Engineer: A target glutamate sits amid several antibody loops at this site. The target is a YARHG domain-containing protein from Methyloligella, possibly just one domain of it: MQAYVTTAVAYALLLGTTVLATADMLKYDGMCAMGLASGKTIQTNCNISEEIAGMHYCFGSEEAKAKFMETPEPNIAKAEKFYQSLE

The starting antibody Fv, numbered sequentially along each chain, is: VH: EVQLVESGGGLVQPGGSLRLSCAASGFTFDDYSIHWVRQAPGKGLEWVASIFAFIGFISYADSVKGRFTISADTSKNTAYLQMNSLRAEDTAVYYCARKEWKDDDDDDDDISEFFDYWGQGTLVTVSS VL: DIQMTQSPSSLSASVGDRVTITCRASQSKSSNLAWYQQKPGKAPKLLIYSVSNLYSGVPSRFSGSRSGTDFTLTISSLQPEDFATYYCQQSSYGIYTFGQGTKVEIK

Predicted starting complex, target first:
């Protein structure tokens, strides 16, 4: 059961993006996490990312990633609050 | 009323293990990270580890990586520090502390982090 | 990695003196600095956060300031209850660093 699921996921990811995580492991539908922490919706291609506690966070630039990771707990809290307000 | 209560300290031989507990009350546990800060006798404060249970974000000081494990049970509002392979230099009072943060009104990028509530501490002595 | 150099390591002062304690950070651009007071046998207490913001219940004789990478805690008129050890603290990338402390002793 697990072996065939892993194989199928690997092939699908090779066709789409450089992100190896499944869709349910991707935070914020691939929006820039630092953007969300700043109250902005910025789509990304997830080429710049960081894995935090098994979830993939995407960023619009290396600068945005560095800033987010400088204070990751406050920035996650801000991004979560803003993202929930969009729903 | 915010409270943090440490327990589990004691005397242990080098190479031994202890588990410390930090029982929290008076605040929403998932909204804050819980930190362990230690102080060797007659010495300064040294940050050890943290857990932000909301997402499971964990950090360690280099001096304890691979030997200490921080965890939390959110149903009990409690953080734990499992200390393995203990050494004489781990002898200290271990405090747990709650981290708060503020965003600078003038600059969205300028976040400050500080420890607003501390427990009473629990003494760990690593000695033959 | 933040390195904090706190000075002096100790000082002797009399009630009523103006006391200045300095914390030098290895990086120049941050308002992320807090000051703590600790008395023997007790947990540290927060005094100041974000360089200069007085924590609730802290007497106004305490103040904080910054010049470049130098952060200063000032006690304008030292009181008997202010004889204690003082620590600065910063954070970056999920790592938290304290200065080595300054012991303020009665002269």
């Amino acid at each position: 059961m697990q072996a065939y699921v892993t194989t199928a996921v690997a092939y699908a990811l090779l066709l789409g993006t450089t992100v190896l995580a499944t869709a349910d492991m991707l935070k914020y539908d691939g929006m820039c996490a630092m953007g969300l922490a700043s109250g902005k919706t910025i789509q990304t291609n997830c080429n710049i990312s960081e894995e935090i506690a098994g979830m993939h966070y995407c960023f619009g630039s290396e600068e945005a990633k560095a800033k987010f990771m400088e204070t990751p707990e406050p920035n996650i809290a801000k991004a979560e609050k803003f993202y929930q307000s969009l729903e | 009323e915010v409270q943090l209560v440490e327990s589990g300290g004691g005397l242990v031989q080098p190479g031994g293990s202890l588990r410390l507990s930090c029982a929290a009350s008076g605040f929403t546990f998932d909204d804050y990270s819980i930190h362990w800060v230690r102080q060797a006798p007659g010495k300064g404060l040294e940050w050890v580890a943290s857990i932000f249970a909301f997402i499971g974000f964990i950090s360690y000081a280099d001096s304890v990586k691979g030997r200490f494990t921080i965890s939390a049970d959110t149903s009990k509002n409690t953080a734990y520090l499992q200390m393995n392979s203990l050494r004489a230099e781990d002898t200290a009072v271990y405090y747990c502390a709650r981290k708060e943060w503020k965003d600078d009104d003038d600059d969205d990028d300028d976040i400050s982090e500080f420890f607003d509530y501390w427990g009473q501490g629990t003494l760990v002595t690593v000695s033959s | 990695d933040i390195q904090m150099t706190q000075s002096p390591s100790s000082l002797s002062a009399s009630v009523g003196d103006r006391v200045t304690i300095t914390c030098r950070a290895s990086q120049s651009k941050s308002s992320n600095l807090a000051w703590y007071q600790q008395k023997p046998g007790k947990a540290p207490k927060l005094l100041i956060y974000s360089v200069s913001n007085l924590y609730s219940g802290v007497p106004s004789r305490f103040s904080g300031s910054r010049s470049g990478t130098d952060f200063t805690l000032t006690i304008s008129s030292l009181q008997p209850e202010d004889f204690a050890t003082y620590y600065c603290q910063q954070s970056s990338y999920g790592i938290y660093t304290f200065g080595q402390g300054t012991k303020v002793e009665i002269k």

Analyst: All structures and binding effects here are computed, not measured. That glutamate, target E73, meets heavy-chain S33, F52, F57 and K99, with the like-charged heavy-chain E113 nearby. Around it lies a largely helical patch from target K67 to E80.

Engineer: What do heavy-chain D109Q and E113W do together?

Analyst: They give a large predicted loss. D109 rested against target K67 and E113 against target P74, but the mutant has no reliable pose, so its contacts cannot explain the result.

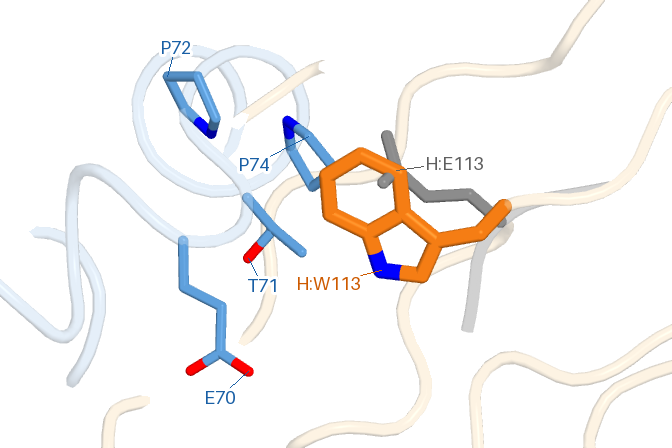
Heavy-chain E113W overlaid on the earlier pose near target E70, T71, P72 and P74, with the old side chain gray, the new orange and the target blue. The close-ups each come from a single predicted structure, whose polar contacts are dashed; the text counts only contacts that most of the models share.

Engineer: And heavy-chain I55V with light-chain Y93R?

Analyst: Predicted binding is improved, making this the running best. Valine still touches target I76. Arginine loses tyrosine's packing on target M69 and E70 but keeps the backbone hydrogen bond to E70, which light-chain S92 now also bonds. Positive charge may suit this acidic spot, though neither mutation is isolated.

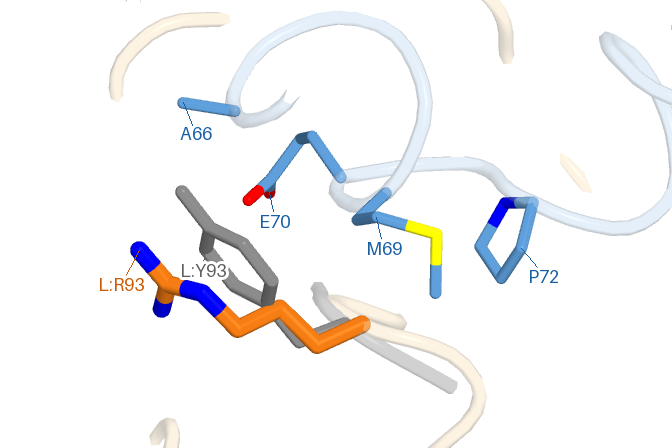
Light-chain Y93R beside target A66, M69, E70 and P72.

Engineer: Next, heavy-chain D109F and I111A?

Analyst: The calculation strongly disfavors them. In the running best, D109 forms a salt bridge with target K67, and I111 covers target T71 and P74. Neither replacement holds a contact, and heavy-chain D103 switches from target K78 to K81, suggesting that CDR-H3 slips.

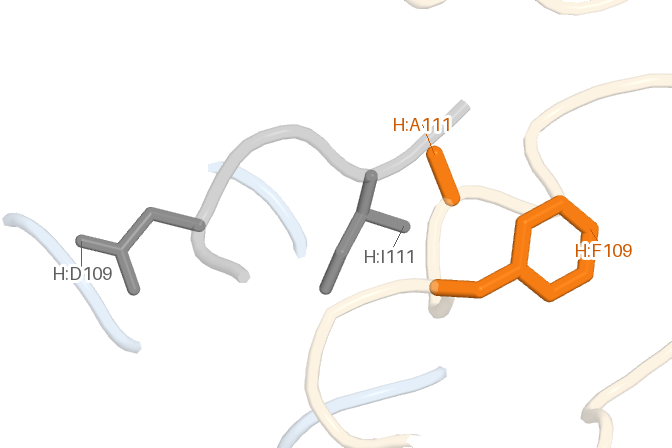
Heavy-chain D109F and I111A, with the old binder overlaid on the new pose and no target residue close enough to draw.

Engineer: How about heavy-chain W101I with E113K?

Analyst: The predicted effect is strongly negative. Tryptophan spanned target P74 and K78, whereas the smaller isoleucine meets E73 and P74. Lysine might seem a match for target E73, but finds no stable partner. Heavy-chain D103 also loses its salt bridge to target K78.

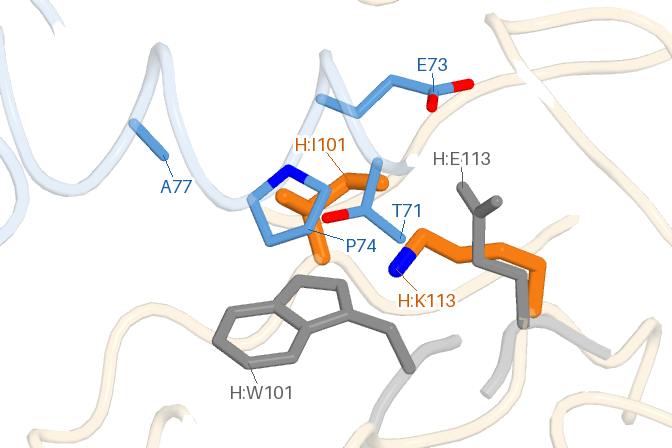
Heavy-chain W101I and E113K near target T71, E73, P74 and A77, with the old binder overlaid on the new pose.

Engineer: What about heavy-chain K99A with E113Q?

Analyst: That is a predicted gain, and the new running best. Alanine gives up the salt bridge to target E73, and heavy-chain S33 loses its hydrogen bond there. But glutamine replaces a like charge with a hydrogen bond to E73, while touching target T71 and P74. Relieving that repulsion plausibly outweighs the losses.

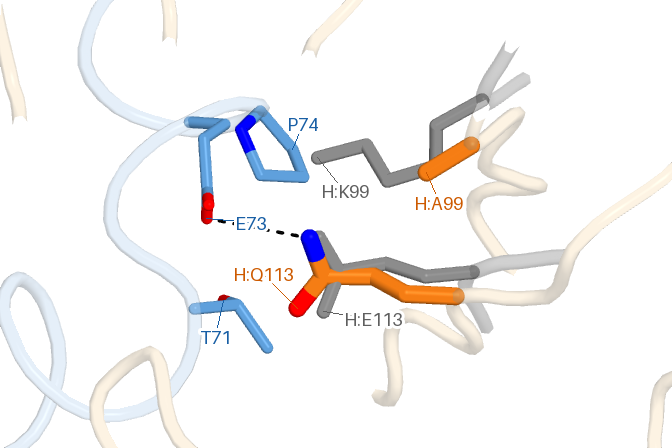
Heavy-chain E113Q and K99A near target T71, E73 and P74.

Engineer: Then heavy-chain D109W and light-chain S91D?

Analyst: Predicted binding is reduced. Tryptophan lies against target M34 and K67 but cannot keep the salt bridge. Aspartate, like the serine, only grazes target E70, now also T71, and its charge may be unwelcome there.

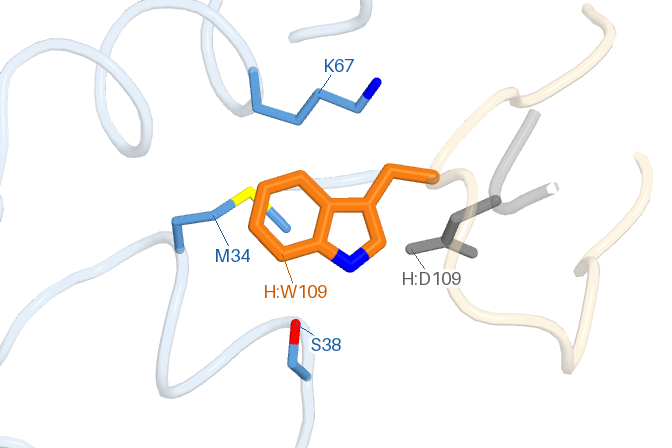
Heavy-chain D109W near target M34, S38 and K67.

Engineer: In CDR-H2, what follows from heavy-chain S50N and F52I?

Analyst: A large predicted loss. Asparagine turns a marginal contact with target E73 into a hydrogen bond, but isoleucine reaches only E73, where phenylalanine also covered target I76. The added bond may not repay the lost nonpolar packing.

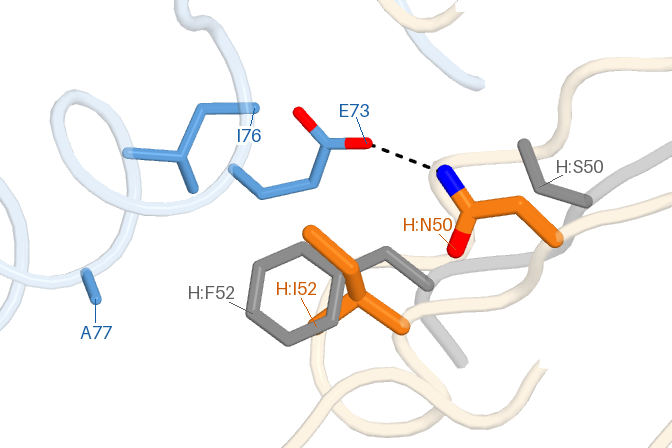
Heavy-chain F52I and S50N near target E73, I76 and A77.

Engineer: And heavy-chain F52K alone?

Analyst: It is predicted to impair binding severely. No dependable pose emerges, so I can only infer that a flexible, charged side chain poorly replaces the ring against target E73 and I76.

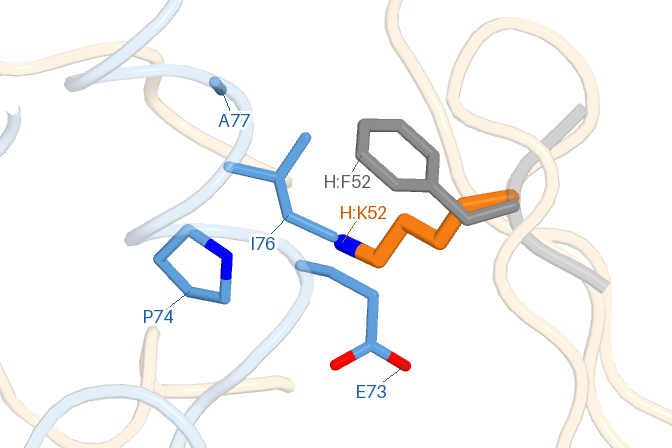
Heavy-chain F52K overlaid on the earlier pose near target E73, P74, I76 and A77.

Engineer: What of heavy-chain F52A with light-chain K29S?

Analyst: Predicted binding is sharply reduced. The pair removes both that ring and the lysine's salt bridge to target E70. Either could matter, and the pose is too uncertain to say more.

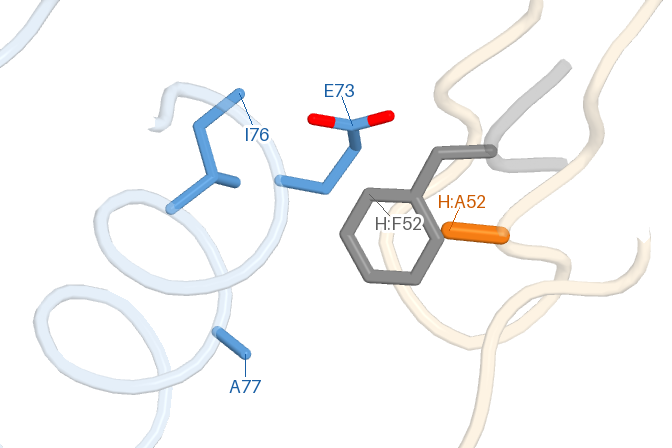
Heavy-chain F52A near target E73, I76 and A77.

Engineer: How does light-chain S91K fare?

Analyst: It is heavily disfavored by the calculation. Serine only brushed target E70, and lysine yields no trustworthy pose. Despite the attractive charge, there may be too little room.

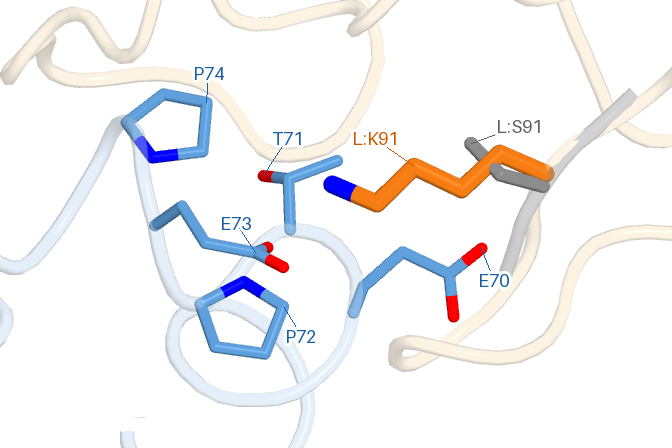
Light-chain S91K overlaid on the earlier pose near target E70, T71, P72, E73 and P74.

Engineer: And light-chain V51I?

Analyst: Predicted binding is essentially unchanged, so valine stays. Neither side chain at this CDR-L2 position makes lasting contact with the target.

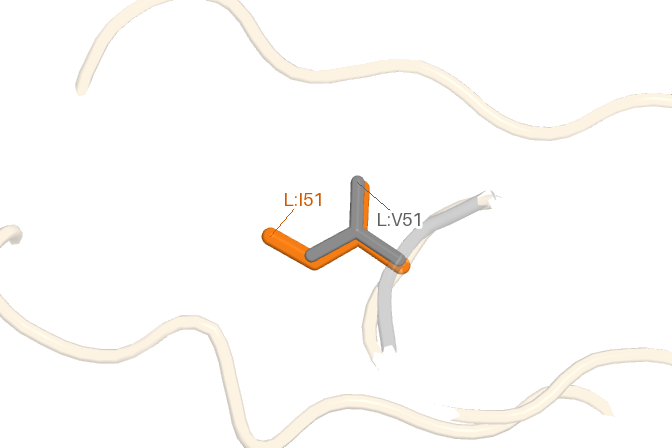
Light-chain V51I, with no target residue close enough to draw.

Engineer: What about heavy-chain D109L and Q113R?

Analyst: The predicted loss is large. Leucine cannot pair with the charge of target K67, and arginine displaces the glutamine bonded to target E73. With the pose unresolved, these remain possible causes only.

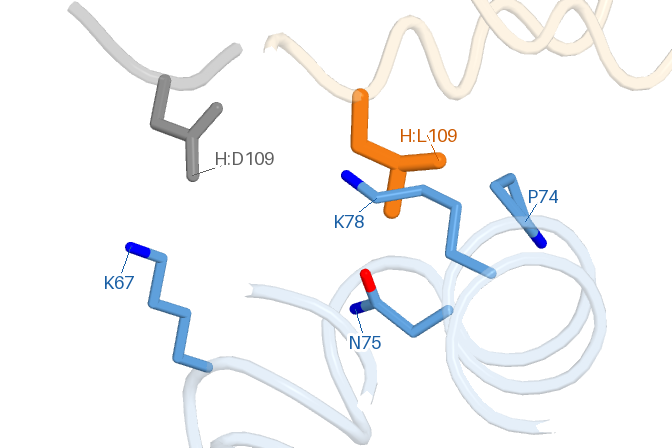
Heavy-chain D109L overlaid on the earlier pose near target K67, P74, N75 and K78.

Engineer: And heavy-chain F54L?

Analyst: The predicted effect is positive, and this becomes the running best. Leucine keeps the contact with target E80 but leaves I76. Meanwhile heavy-chain F52 gains target A77, heavy-chain V55 gains target E80, and light-chain Y96 hydrogen-bonds to target E73. The smaller side chain may let its neighbors settle against the helix.

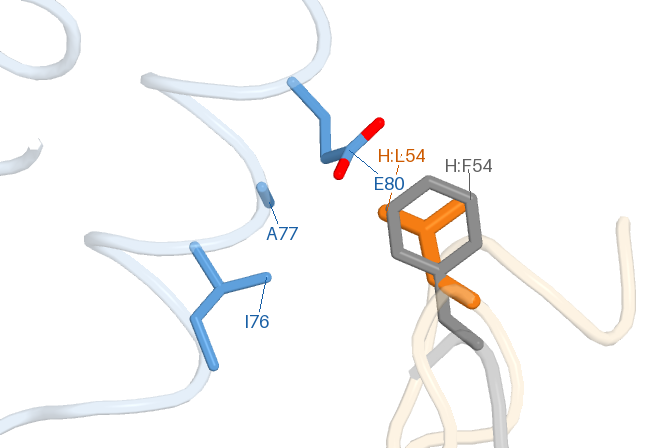
Heavy-chain F54L near target I76, A77 and E80.

Engineer: Next, heavy-chain D109N with light-chain Y96L?

Analyst: Predicted binding is greatly reduced. The salt bridge to target K67 and the hydrogen bond to target E73 both disappear, and neither replacement engages the target. Asparagine keeps aspartate's shape without its charge, and leucine has no hydroxyl, so either change could be responsible.

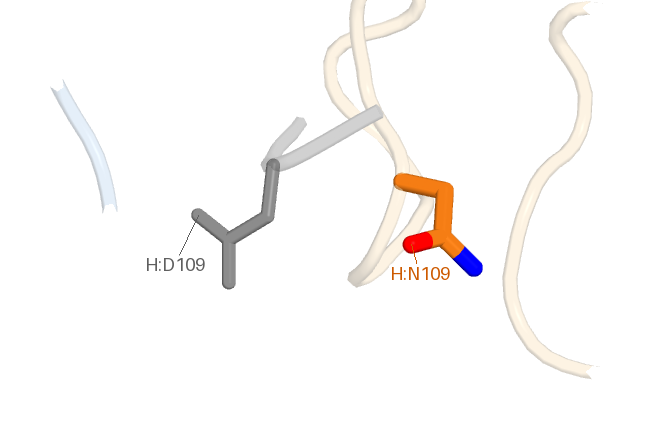
Heavy-chain D109N, with the old binder overlaid on the new pose and no target residue close enough to draw.

Engineer: What happens with heavy-chain S33Y and D109Q?

Analyst: They are predicted to impair binding badly. Tyrosine packs and hydrogen-bonds with target E73, which serine hardly reached, and glutamine leaves target K67 for E70 and T71. The pose shifts, and heavy-chain F52 loses target E73, I76 and A77. New polar contacts apparently do not compensate.

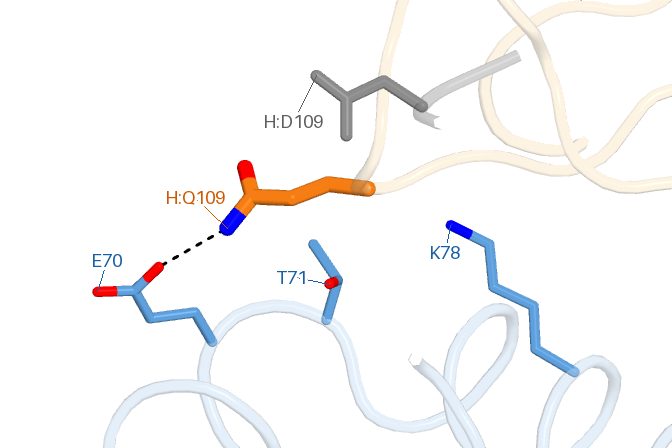
Heavy-chain D109Q near target E70, T71 and K78, with the old binder overlaid on the new pose.

Engineer: And light-chain S91L?

Analyst: The calculation disfavors it strongly. Leucine trades serine's faint contact with target E70 for packing on T71, but heavy-chain I111 loses that threonine and light-chain R93 loses target M69. Although hydrogen bonds appear elsewhere, crowding would fit all the larger side chains tried here.

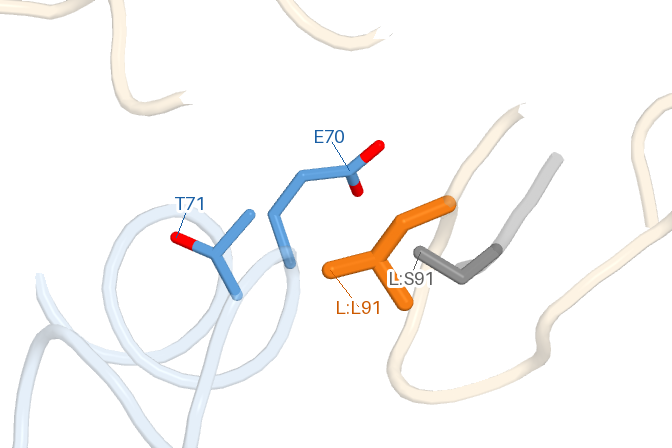
Light-chain S91L near target E70 and T71.

Engineer: What about heavy-chain D103N with light-chain R93K?

Analyst: The predicted effect is about neutral, so neither is kept. Asparagine replaces the salt bridge to target K78 with a hydrogen bond. Lysine loses the contact with target M69 but retains the backbone bond to E70, which needs no particular side chain.

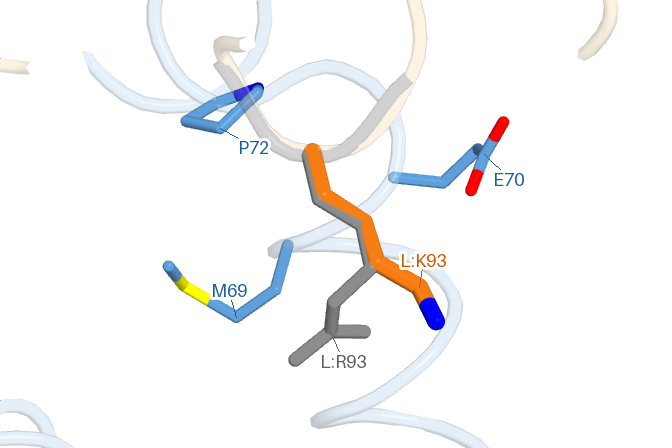
Light-chain R93K near target M69, E70 and P72.

Engineer: Which design is best overall?

Analyst: The one carrying heavy-chain F54L, I55V, K99A and E113Q with light-chain Y93R. It shows a large predicted gain over the start, with a confidently modelled interface: VH: EVQLVESGGGLVQPGGSLRLSCAASGFTFDDYSIHWVRQAPGKGLEWVASIFALVGFISYADSVKGRFTISADTSKNTAYLQMNSLRAEDTAVYYCARAEWKDDDDDDDDISQFFDYWGQGTLVTVSS VL: DIQMTQSPSSLSASVGDRVTITCRASQSKSSNLAWYQQKPGKAPKLLIYSVSNLYSGVPSRFSGSRSGTDFTLTISSLQPEDFATYYCQQSSRGIYTFGQGTKVEIK

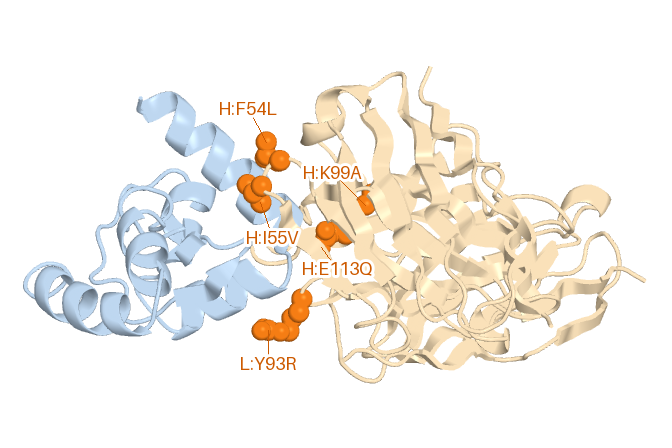
The final complex, with the target pale blue, the binder pale orange and side chains that differ from the start as orange spheres.

Engineer: So what does this target want from a binder?

Analyst: The predictions favor neutral hydrogen-bond donors around target E73, namely heavy-chain Q113 and light-chain Y96, within a nonpolar rim. That rim has aromatic heavy-chain F52 and F57 against target I76, smaller heavy-chain L54 and V55 toward target E80, and heavy-chain W101 and I111 over target P74.

At the edges, they favor an acid at heavy-chain 109 for target K67, though that position never changes alone, and an acid or amide at heavy-chain 103 for target K78. Target E70 takes hydrogen bonds from light-chain S92 and the backbone of light-chain 93, where arginine or lysine appears to fit.

They argue against replacing heavy-chain F52 or enlarging light-chain S91 and, on evidence from paired mutations only, against charge or great bulk at heavy-chain 113.